A surface that mixes exposed tryptophans with many acidic side chains poses a double problem: a binder must cover the nonpolar rings while offering partners to the charges around them. Such a site, on an integron gene cassette protein from Pseudomonadota, was the target of an 89-residue minibinder.

Target: MEAEDFYKETSIKITLGHLLLAWEVLSDKFSDLQSHDSLSEEERRAIWGLADLLENSLAENGVTEKPQAEWAALISKAKEYMKTVPVDFLE

Starting binder: MSKTERSEARIAEILEEAAEYIEKVEKNIEKYTPEEVKEKGTELKNRMKSILAGDDELNYLVVIRLIRNLVKDFMLAIEKIRRYREENQ

Predicted structure:
């Protein structure tokens, strides 16, 4: 891998239901000081960047306008959706 | 004033307290330990989470983003304390 390859932008395709549930699982980690303190400075910056990207993607799909009560219901629906996703993902 | 407007005002007060505390840390870096700064950040984060849990009408992702940014700001302050200590051993 050449040094310039690290600057190449990539794309990931993910369904909104998958993104919602993955975000919910990760949000506790993103908001926990002790979890961040266990990482290197470089790893923290990578995680902070990822959190921003995922949250912006949710916002672009209209999720930011959900009150907390509706969020719990939305996550329950995302869990039901994920039960329909085959174990051999994305195929 | 609605319940949600009160909740938002209390969140703003916590964020202001956080900013003032971090400023004091950065201006007096030799007087603070990573552990006490982490404890302060955790206290403020928990207060914000409690407000979120207590108000079903708050915009969930907006408040979660504010909590995440607060955690980030506290970790950056802790990194500065540790760098200062490494440079002044």
């Amino acid at each position: 891998m050449e040094a310039e390859d690290f600057y190449k932008e990539t794309s990931i395709k993910i369904t909104l239901g998958h993104l919602l549930l993955a975000w919910e699982v990760l949000s506790d980690k993103f908001s926990d000081l002790q979890s961040h303190d266990s990482l290197s400075e470089e790893e923290r910056r990578a995680i902070w960047g990822l959190a921003d990207l995922l949250e912006n993607s949710l916002a672009e799909n209209g999720v930011t306008e959900k009150p907390q009560a509706e969020w719990a219901a939305l996550i329950s629906k995302a869990k039901e959706y994920m039960k329909t996703v085959p174990v051999d993902f994305l195929e | 004033m609605s319940k949600t407007e009160r909740s938002e005002a209390r969140i703003a007060e916590i964020l202001e307290e956080a900013a003032e505390y971090i400023e004091k840390v950065e201006k007096n870096i030799e007087k603070y330990t990573p552990e006490e700064v982490k404890e302060k950040g955790t206290e403020l984060k928990n207060r914000m989470k409690s407000i979120l849990a207590g108000d079903d009408e708050l915009n969930y992702l907006v408040v979660i983003r504010l909590i995440r940014n607060l955690v980030k700001d506290f970790m950056l302050a802790i990194e500065k304390i540790r760098r200062y200590r490494e440079e002044n051993q």

The binder's third helix lay across the target's helices, while its second helix and the following loop met the edges of the site. Each round made changes to the template, the best design so far. All structures and outcomes were computed, and none was confirmed by experiment.

Round 1 combined L52H, L58F, N59D and R82H. Binder L52 and L58 had made backbone hydrogen bonds to target Q68, N59 had touched target T64 and E65, and R82 had formed a salt bridge with target D37. Introducing these changes was predicted to lower binding. The bonds to Q68 survived, but H82 lost the bridge and D59 placed a negative charge beside target E65, so the cost was probably electrostatic.

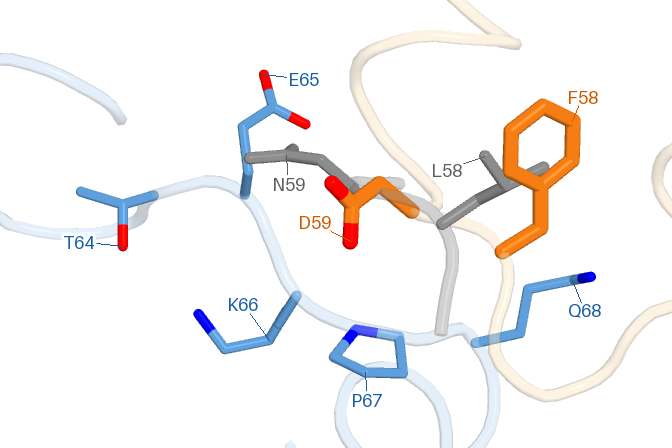
N59D and L58F near target T64 through Q68, with old side chains in gray, new ones in orange and target residues in blue. The close-ups each come from a single predicted structure, whose polar contacts are dashed; only those that persist from model to model count as bonds in the text.

Round 2 paired K72R with R82S. The binder's lysine had rested on target W48, and its arginine had bridged to target D37. Following these changes, the target was expected to be bound less well than by the template. R72 still covered W48, whereas S82 found no lasting partner, making the lost bridge the likelier cause.

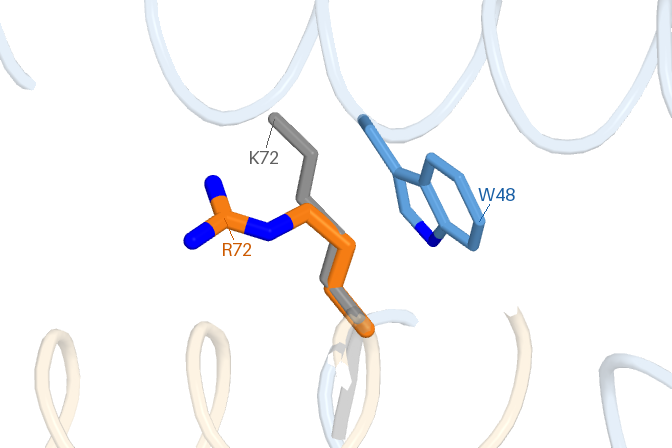
K72R beside target W48.

Round 3 brought D56E, V62E, M75Q and R82E. Binder D56 had bonded to the backbone of target Q68 and A69, V62 had grazed target T64, and R82 had paired with target D37. M75 had nestled among target L33, H36, D37, R44 and W48. With these changes in place, the modelled binder fell far short of the template. Q75 no longer reached L33 or D37, and E82 faced the like charge of target E41. Poorer packing and repulsion plausibly acted together.

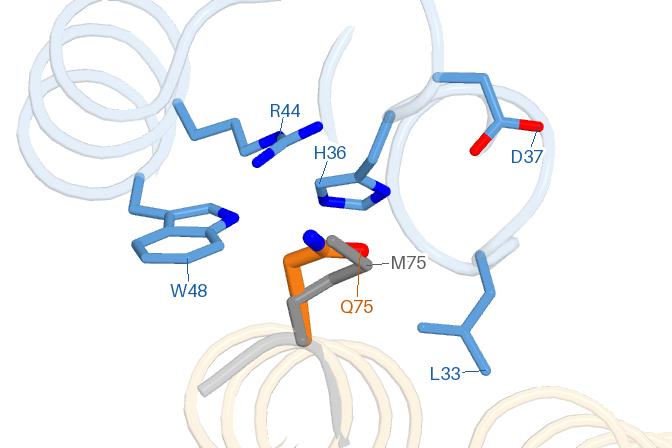
M75Q among target L33, H36, D37, R44 and W48.

Round 4 tried K49R, N59D, Y60R and K72R. The original residues had touched, respectively, target S31; T64 and E65; K66, Q68 and W71; and W48. After these changes, the predicted affinity was about the same, and the template was retained. R49 and R60 added salt bridges to target D28 and E24, while binder L61 lost contact with target W71. Exposed bridges may have gained little because their charges were already well served by water.

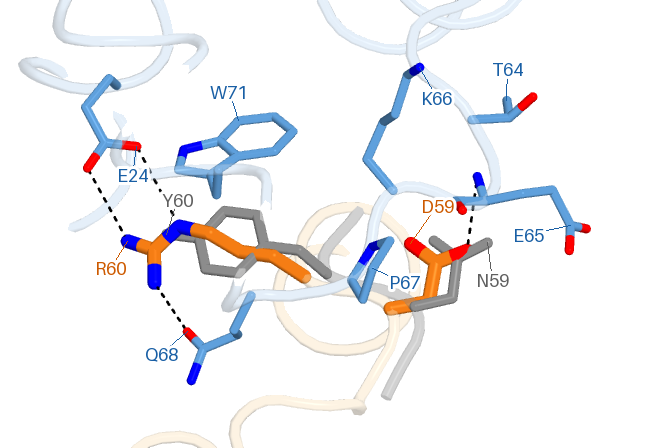
Y60R and N59D near target E24, E65, Q68 and W71.

Round 5 combined L52F, L58F, N59D and R68S. The first three positions had met target T64, E65 and Q68, while R68 had lain against target F30 and A51 and bridged to target D52 and E55. Against the template, the variant was predicted to be a poorer binder. S68 only brushed target S27 and F30, and the binder's loop lost backbone bonds to target Q68 and A69. Either the space left by the small serine or the loosened loop could have been responsible.

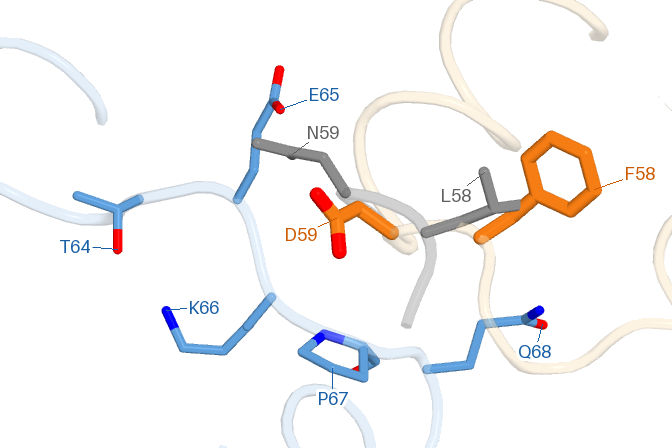
N59D and L58F beside target T64, E65, K66, P67 and Q68.

Round 6 made N59L, L61M, V71Q and K72R. Binder L61 had occupied a pocket of target W23, L58, V63, T64 and W71, and V71 had fitted against target S31, L33 and H36. N59 had met target T64 and E65, and K72 target W48. Introducing the set lowered predicted binding sharply. M61 touched target W23, E55 and W71, while Q71 left H36 for target D32. A longer, polar side chain may have suited the valine's niche poorly, although no change was isolated.

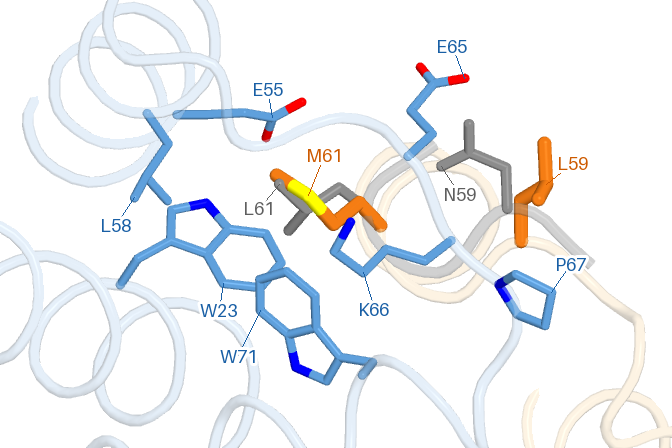
L61M and N59L near target W23, L58, E65, P67 and W71.

Round 7 introduced L52M, L58F, K72N and R83E. Both binder leucines had bonded to target Q68, K72 had covered target W48, and R83 had paired with target E41. Following these changes, the target was predicted to be bound far worse than by the template. No reliable arrangement of the complex emerged, so contacts could not explain the loss. Reversing a charge opposite E41 was one possible cause.

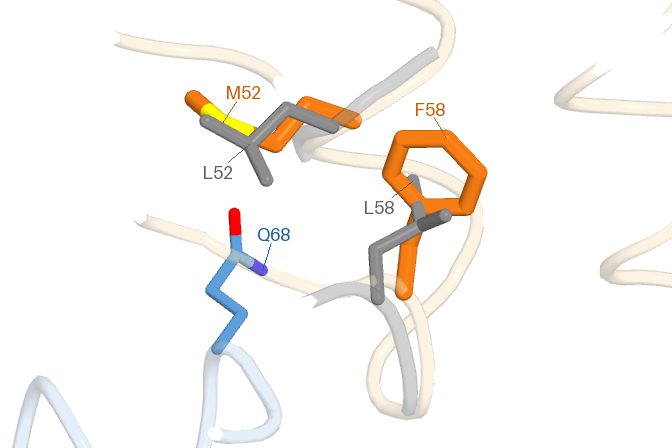
L58F and L52M with target Q68.

Round 8 joined L52F to R65K. Binder L52 had contacted target Q68, and R65 had bridged to target E55 and hydrogen-bonded to target N56. With both in place, the modelled binder roughly matched the template, which was kept. F52 preserved the Q68 contacts, and K65 held E55 without the bond to N56, suggesting that a long, positive side chain sufficed there.

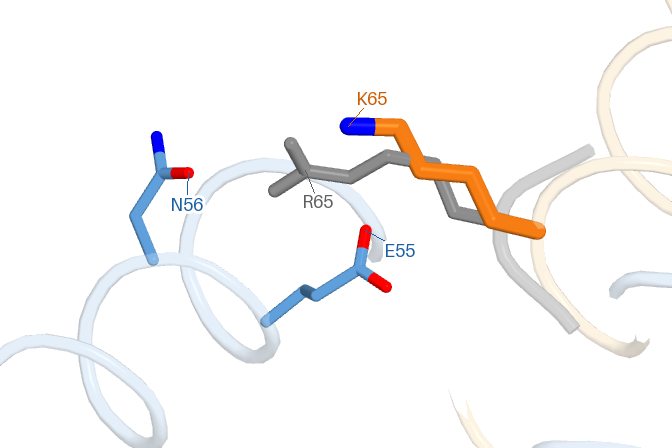
R65K beside target E55 and N56.

Round 9 changed the binder's loop with D56N and L58M. Both positions had bonded to the backbone of target Q68, and D56 also to that of target A69. After these changes, the computed affinity was essentially the same, and the template stood. The bonds persisted, and the new asparagine added another to Q68. Main-chain pairing does not directly involve side chains, which probably explained the tolerance.

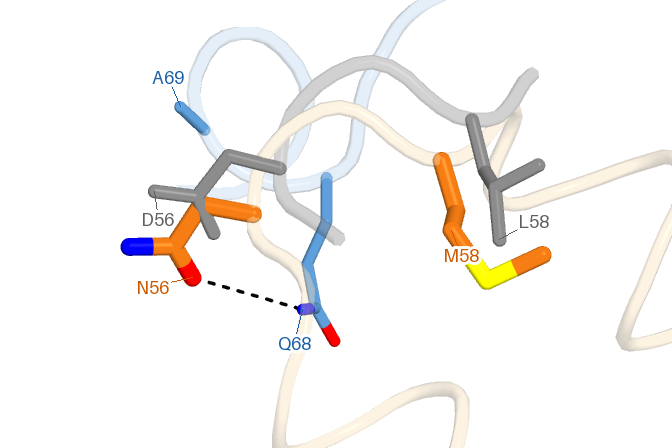
D56N and L58M beside target Q68 and A69.

Round 10 tested K49R, L52I, Y60S and K72Y. Binder K49 had bonded to target S31, L52 and Y60 had leaned on target Q68, Y60 also on target W71, and K72 on target W48. Against the template, this was predicted to be a far poorer binder. It could not be placed with confidence, leaving the cause open, though serine would have offered little of tyrosine's packing surface.

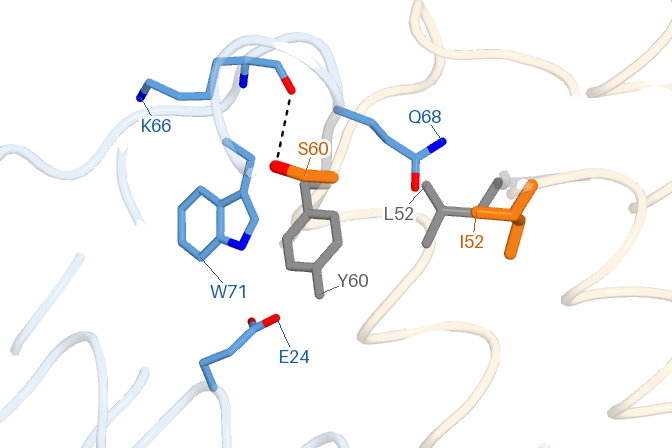
Y60S and L52I with target E24, K66, Q68 and W71.

Round 11 combined D56W, N59R, R68F and M75R. The loop positions had held the target's T64 to A69 stretch, R68 had paired with target D52 and E55, and M75 had filled the hollow beside target R44 and W48. Introducing these changes was predicted to weaken binding greatly. There was no dependable complex to inspect, but an arginine near target R44 might have been repelled, and phenylalanine could not have hydrogen-bonded to E55.

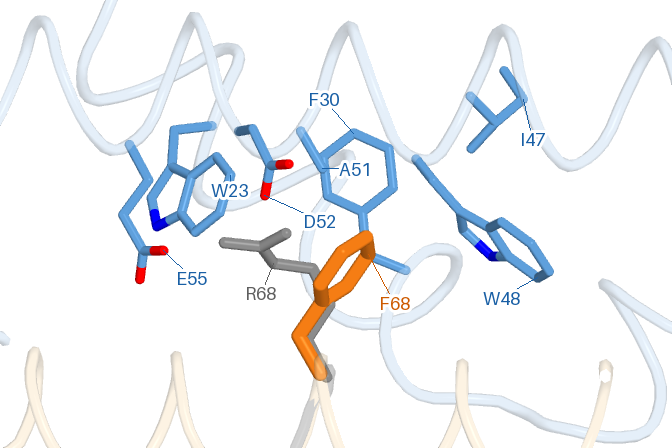
R68F laid onto the template's pose, near target W23, F30, W48, D52 and E55.

Round 12 paired L61M with R68H. Binder L61 had sat in the pocket lined by target W23 and W71, and R68 had touched target F30, A51, D52 and E55. Following these changes, the target was predicted to be bound better, and the variant became the template. M61 kept the pocket contacts and reached E55 too. H68 gave up the salt bridges but lay against target W23, F30 and S31, with hydrogen bonds to E55 and the backbone of target S27. A compact ring that both packed and bonded may have outweighed the lost charge, although the credit belonged to the pair.

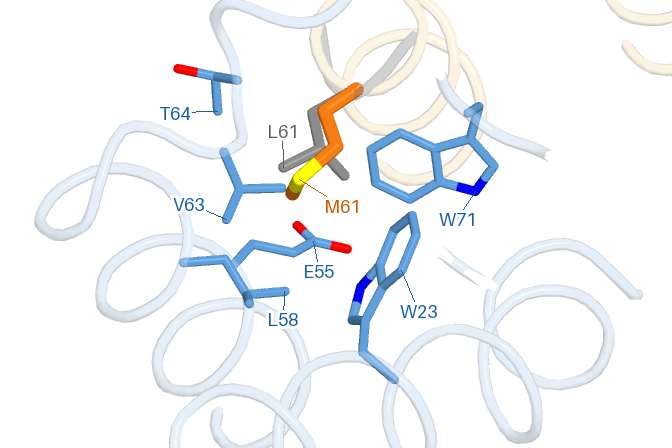
L61M among target W23, E55, L58, V63, T64 and W71.

Round 13 applied N59P and V71Q to this template. Binder N59 had bonded to the backbone of target T64, and V71 had rested on target S31, L33 and H36. With these changes in place, the modelled binder underperformed the template by a wide margin. P59 lay against target E65, while Q71 bonded to the backbone of S31 but again lost H36. The echo of round 6 cast suspicion on the glutamine.

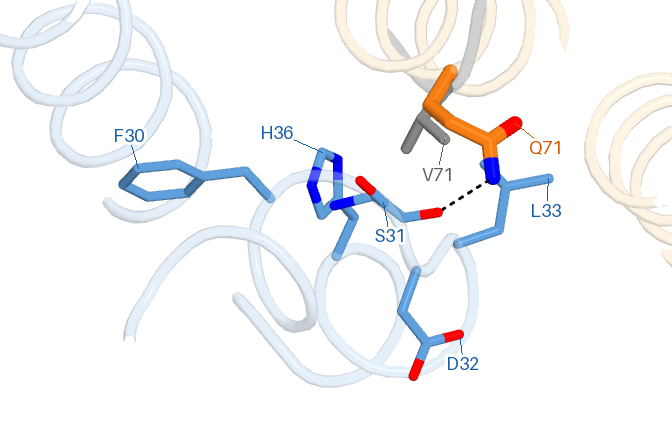
V71Q near target F30, S31, D32, L33 and H36.

Round 14 brought D56E, E57N, N59P and K72R. The old residues had, respectively, bonded to target Q68 and A69, grazed target P67, bonded to target T64 and covered target W48. After these changes, the predicted affinity was higher, and all were carried into the template. E56 kept the backbone bonds and packed against A69, P59 met target E65, and binder V62 settled onto T64, while N57 and R72 kept their predecessors' contacts. Proline may have stiffened the loop in a suitable shape, though its share was not isolated. Its presence here further implicated V71Q in round 13.

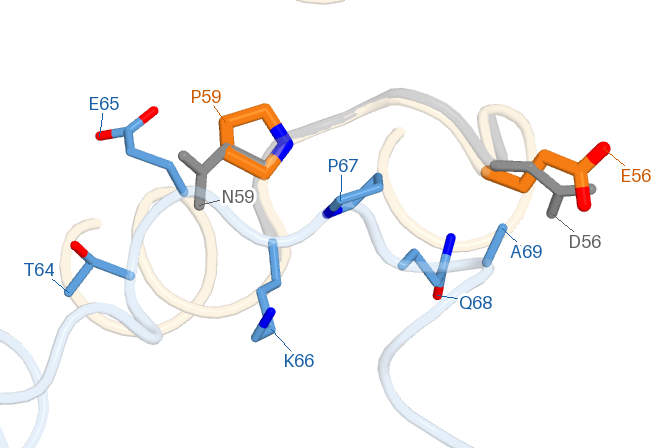
D56E and N59P along target T64 through A69.

Round 15 tried K38E, M61F, I67Y and L76V. Binder K38 had engaged target Q34 and D37, M61 had filled the pocket by target W71, I67 had touched target S31, and L76 target W48. Against the template, the variant was predicted to be a much poorer binder. E38 lost the salt bridge to D37, and V76 fell short of W48. These losses were plausible causes, though F61, which still occupied the pocket, and Y67, still on S31, could not be cleared.

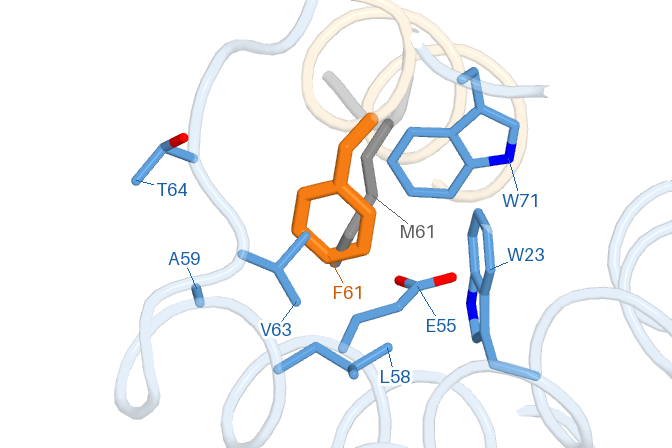
M61F among target W23, L58, A59, V63 and W71.

Round 16 combined E56L, I64E, M75D and R82E. Binder E56 had held target Q68 and A69, I64 had touched target W23, M75 had lain between target L33 and W48, and R82 had bridged to target D37. Introducing these changes lowered predicted binding steeply. L56 and E82 made no stable contact, and D75 only touched W48 and bonded to target H36. Although E64 gained hydrogen bonds to target S27 and S31, they probably could not repay the cost of placing acids against nonpolar surfaces.

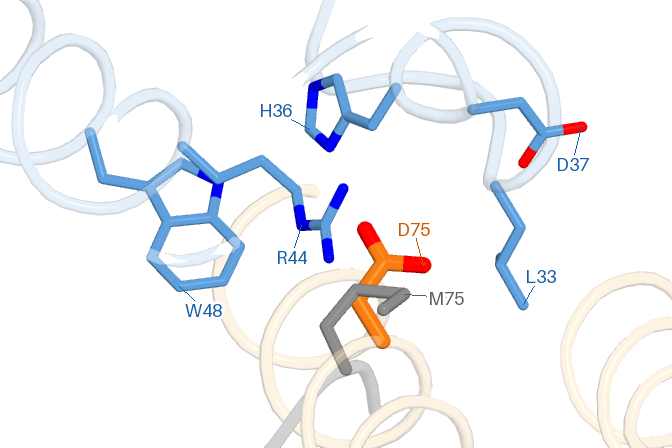
M75D among target L33, H36, D37, R44 and W48.

Round 17 made K38Q, K49R, E56F and V71H. The binder's lysines had bridged to target D37 and D28, E56 had bonded to target Q68 and A69, and V71 had fitted against target S31, L33 and H36. Following these changes, the target was expected to be bound far less well than by the template. No trustworthy complex was obtained, so crowding by histidine in the valine's niche remained a conjecture.

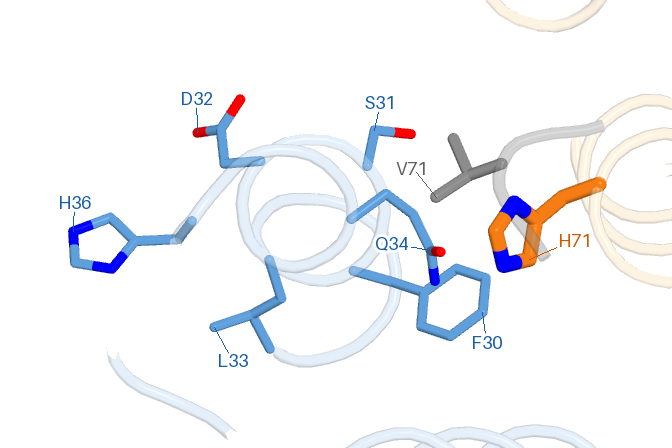
V71H with target F30, S31, L33, Q34 and H36.

The best design was therefore that of round 14, carrying D56E, E57N, N59P, L61M, R68H and K72R. It was predicted to bind far better than the starting design, with a confidently modelled interface.

Final binder: MSKTERSEARIAEILEEAAEYIEKVEKNIEKYTPEEVKEKGTELKNRMKSILAGDENLPYMVVIRLIHNLVRDFMLAIEKIRRYREENQ

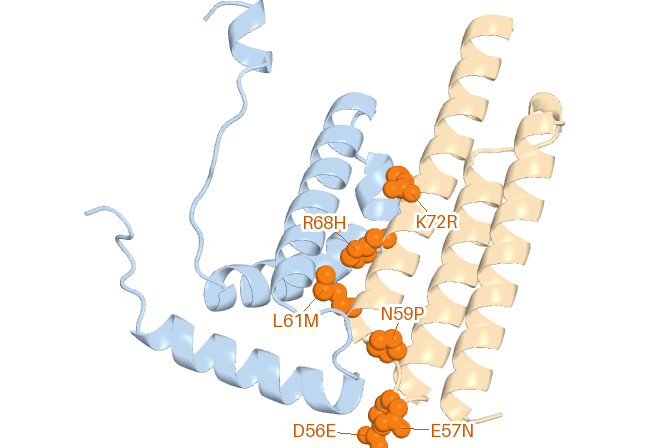
The whole final complex, with the target in pale blue, the binder in pale orange and side chains that differ from the start as orange spheres.

Because changes came in groups, the lessons for single positions were inferences. The predictions favored a closely fitted third helix, with methionine at binder position 61 in the pocket by target W71, together with histidine at 68 against target W23 and F30. They favored a small nonpolar valine at 71 and a flexible nonpolar methionine at 75, since every variant with a polar or charged replacement at either fared far worse. The best design also covered the target's tryptophans with binder Y60, I64, R72 and L76.

Around this core, the predictions favored positive side chains at binder positions 38, 49, 65, 82 and 83, facing target D37, D28, E55 and E41, and a loop that kept its backbone bonds to target Q68 and A69, best with E56, N57 and P59 together. Extra salt bridges brought no evident reward. What the predictions disfavored was removing or reversing the charges opposite target D37 and E41, shrinking binder position 60 or 68 to serine, and putting polar groups into the nonpolar contacts around target L33.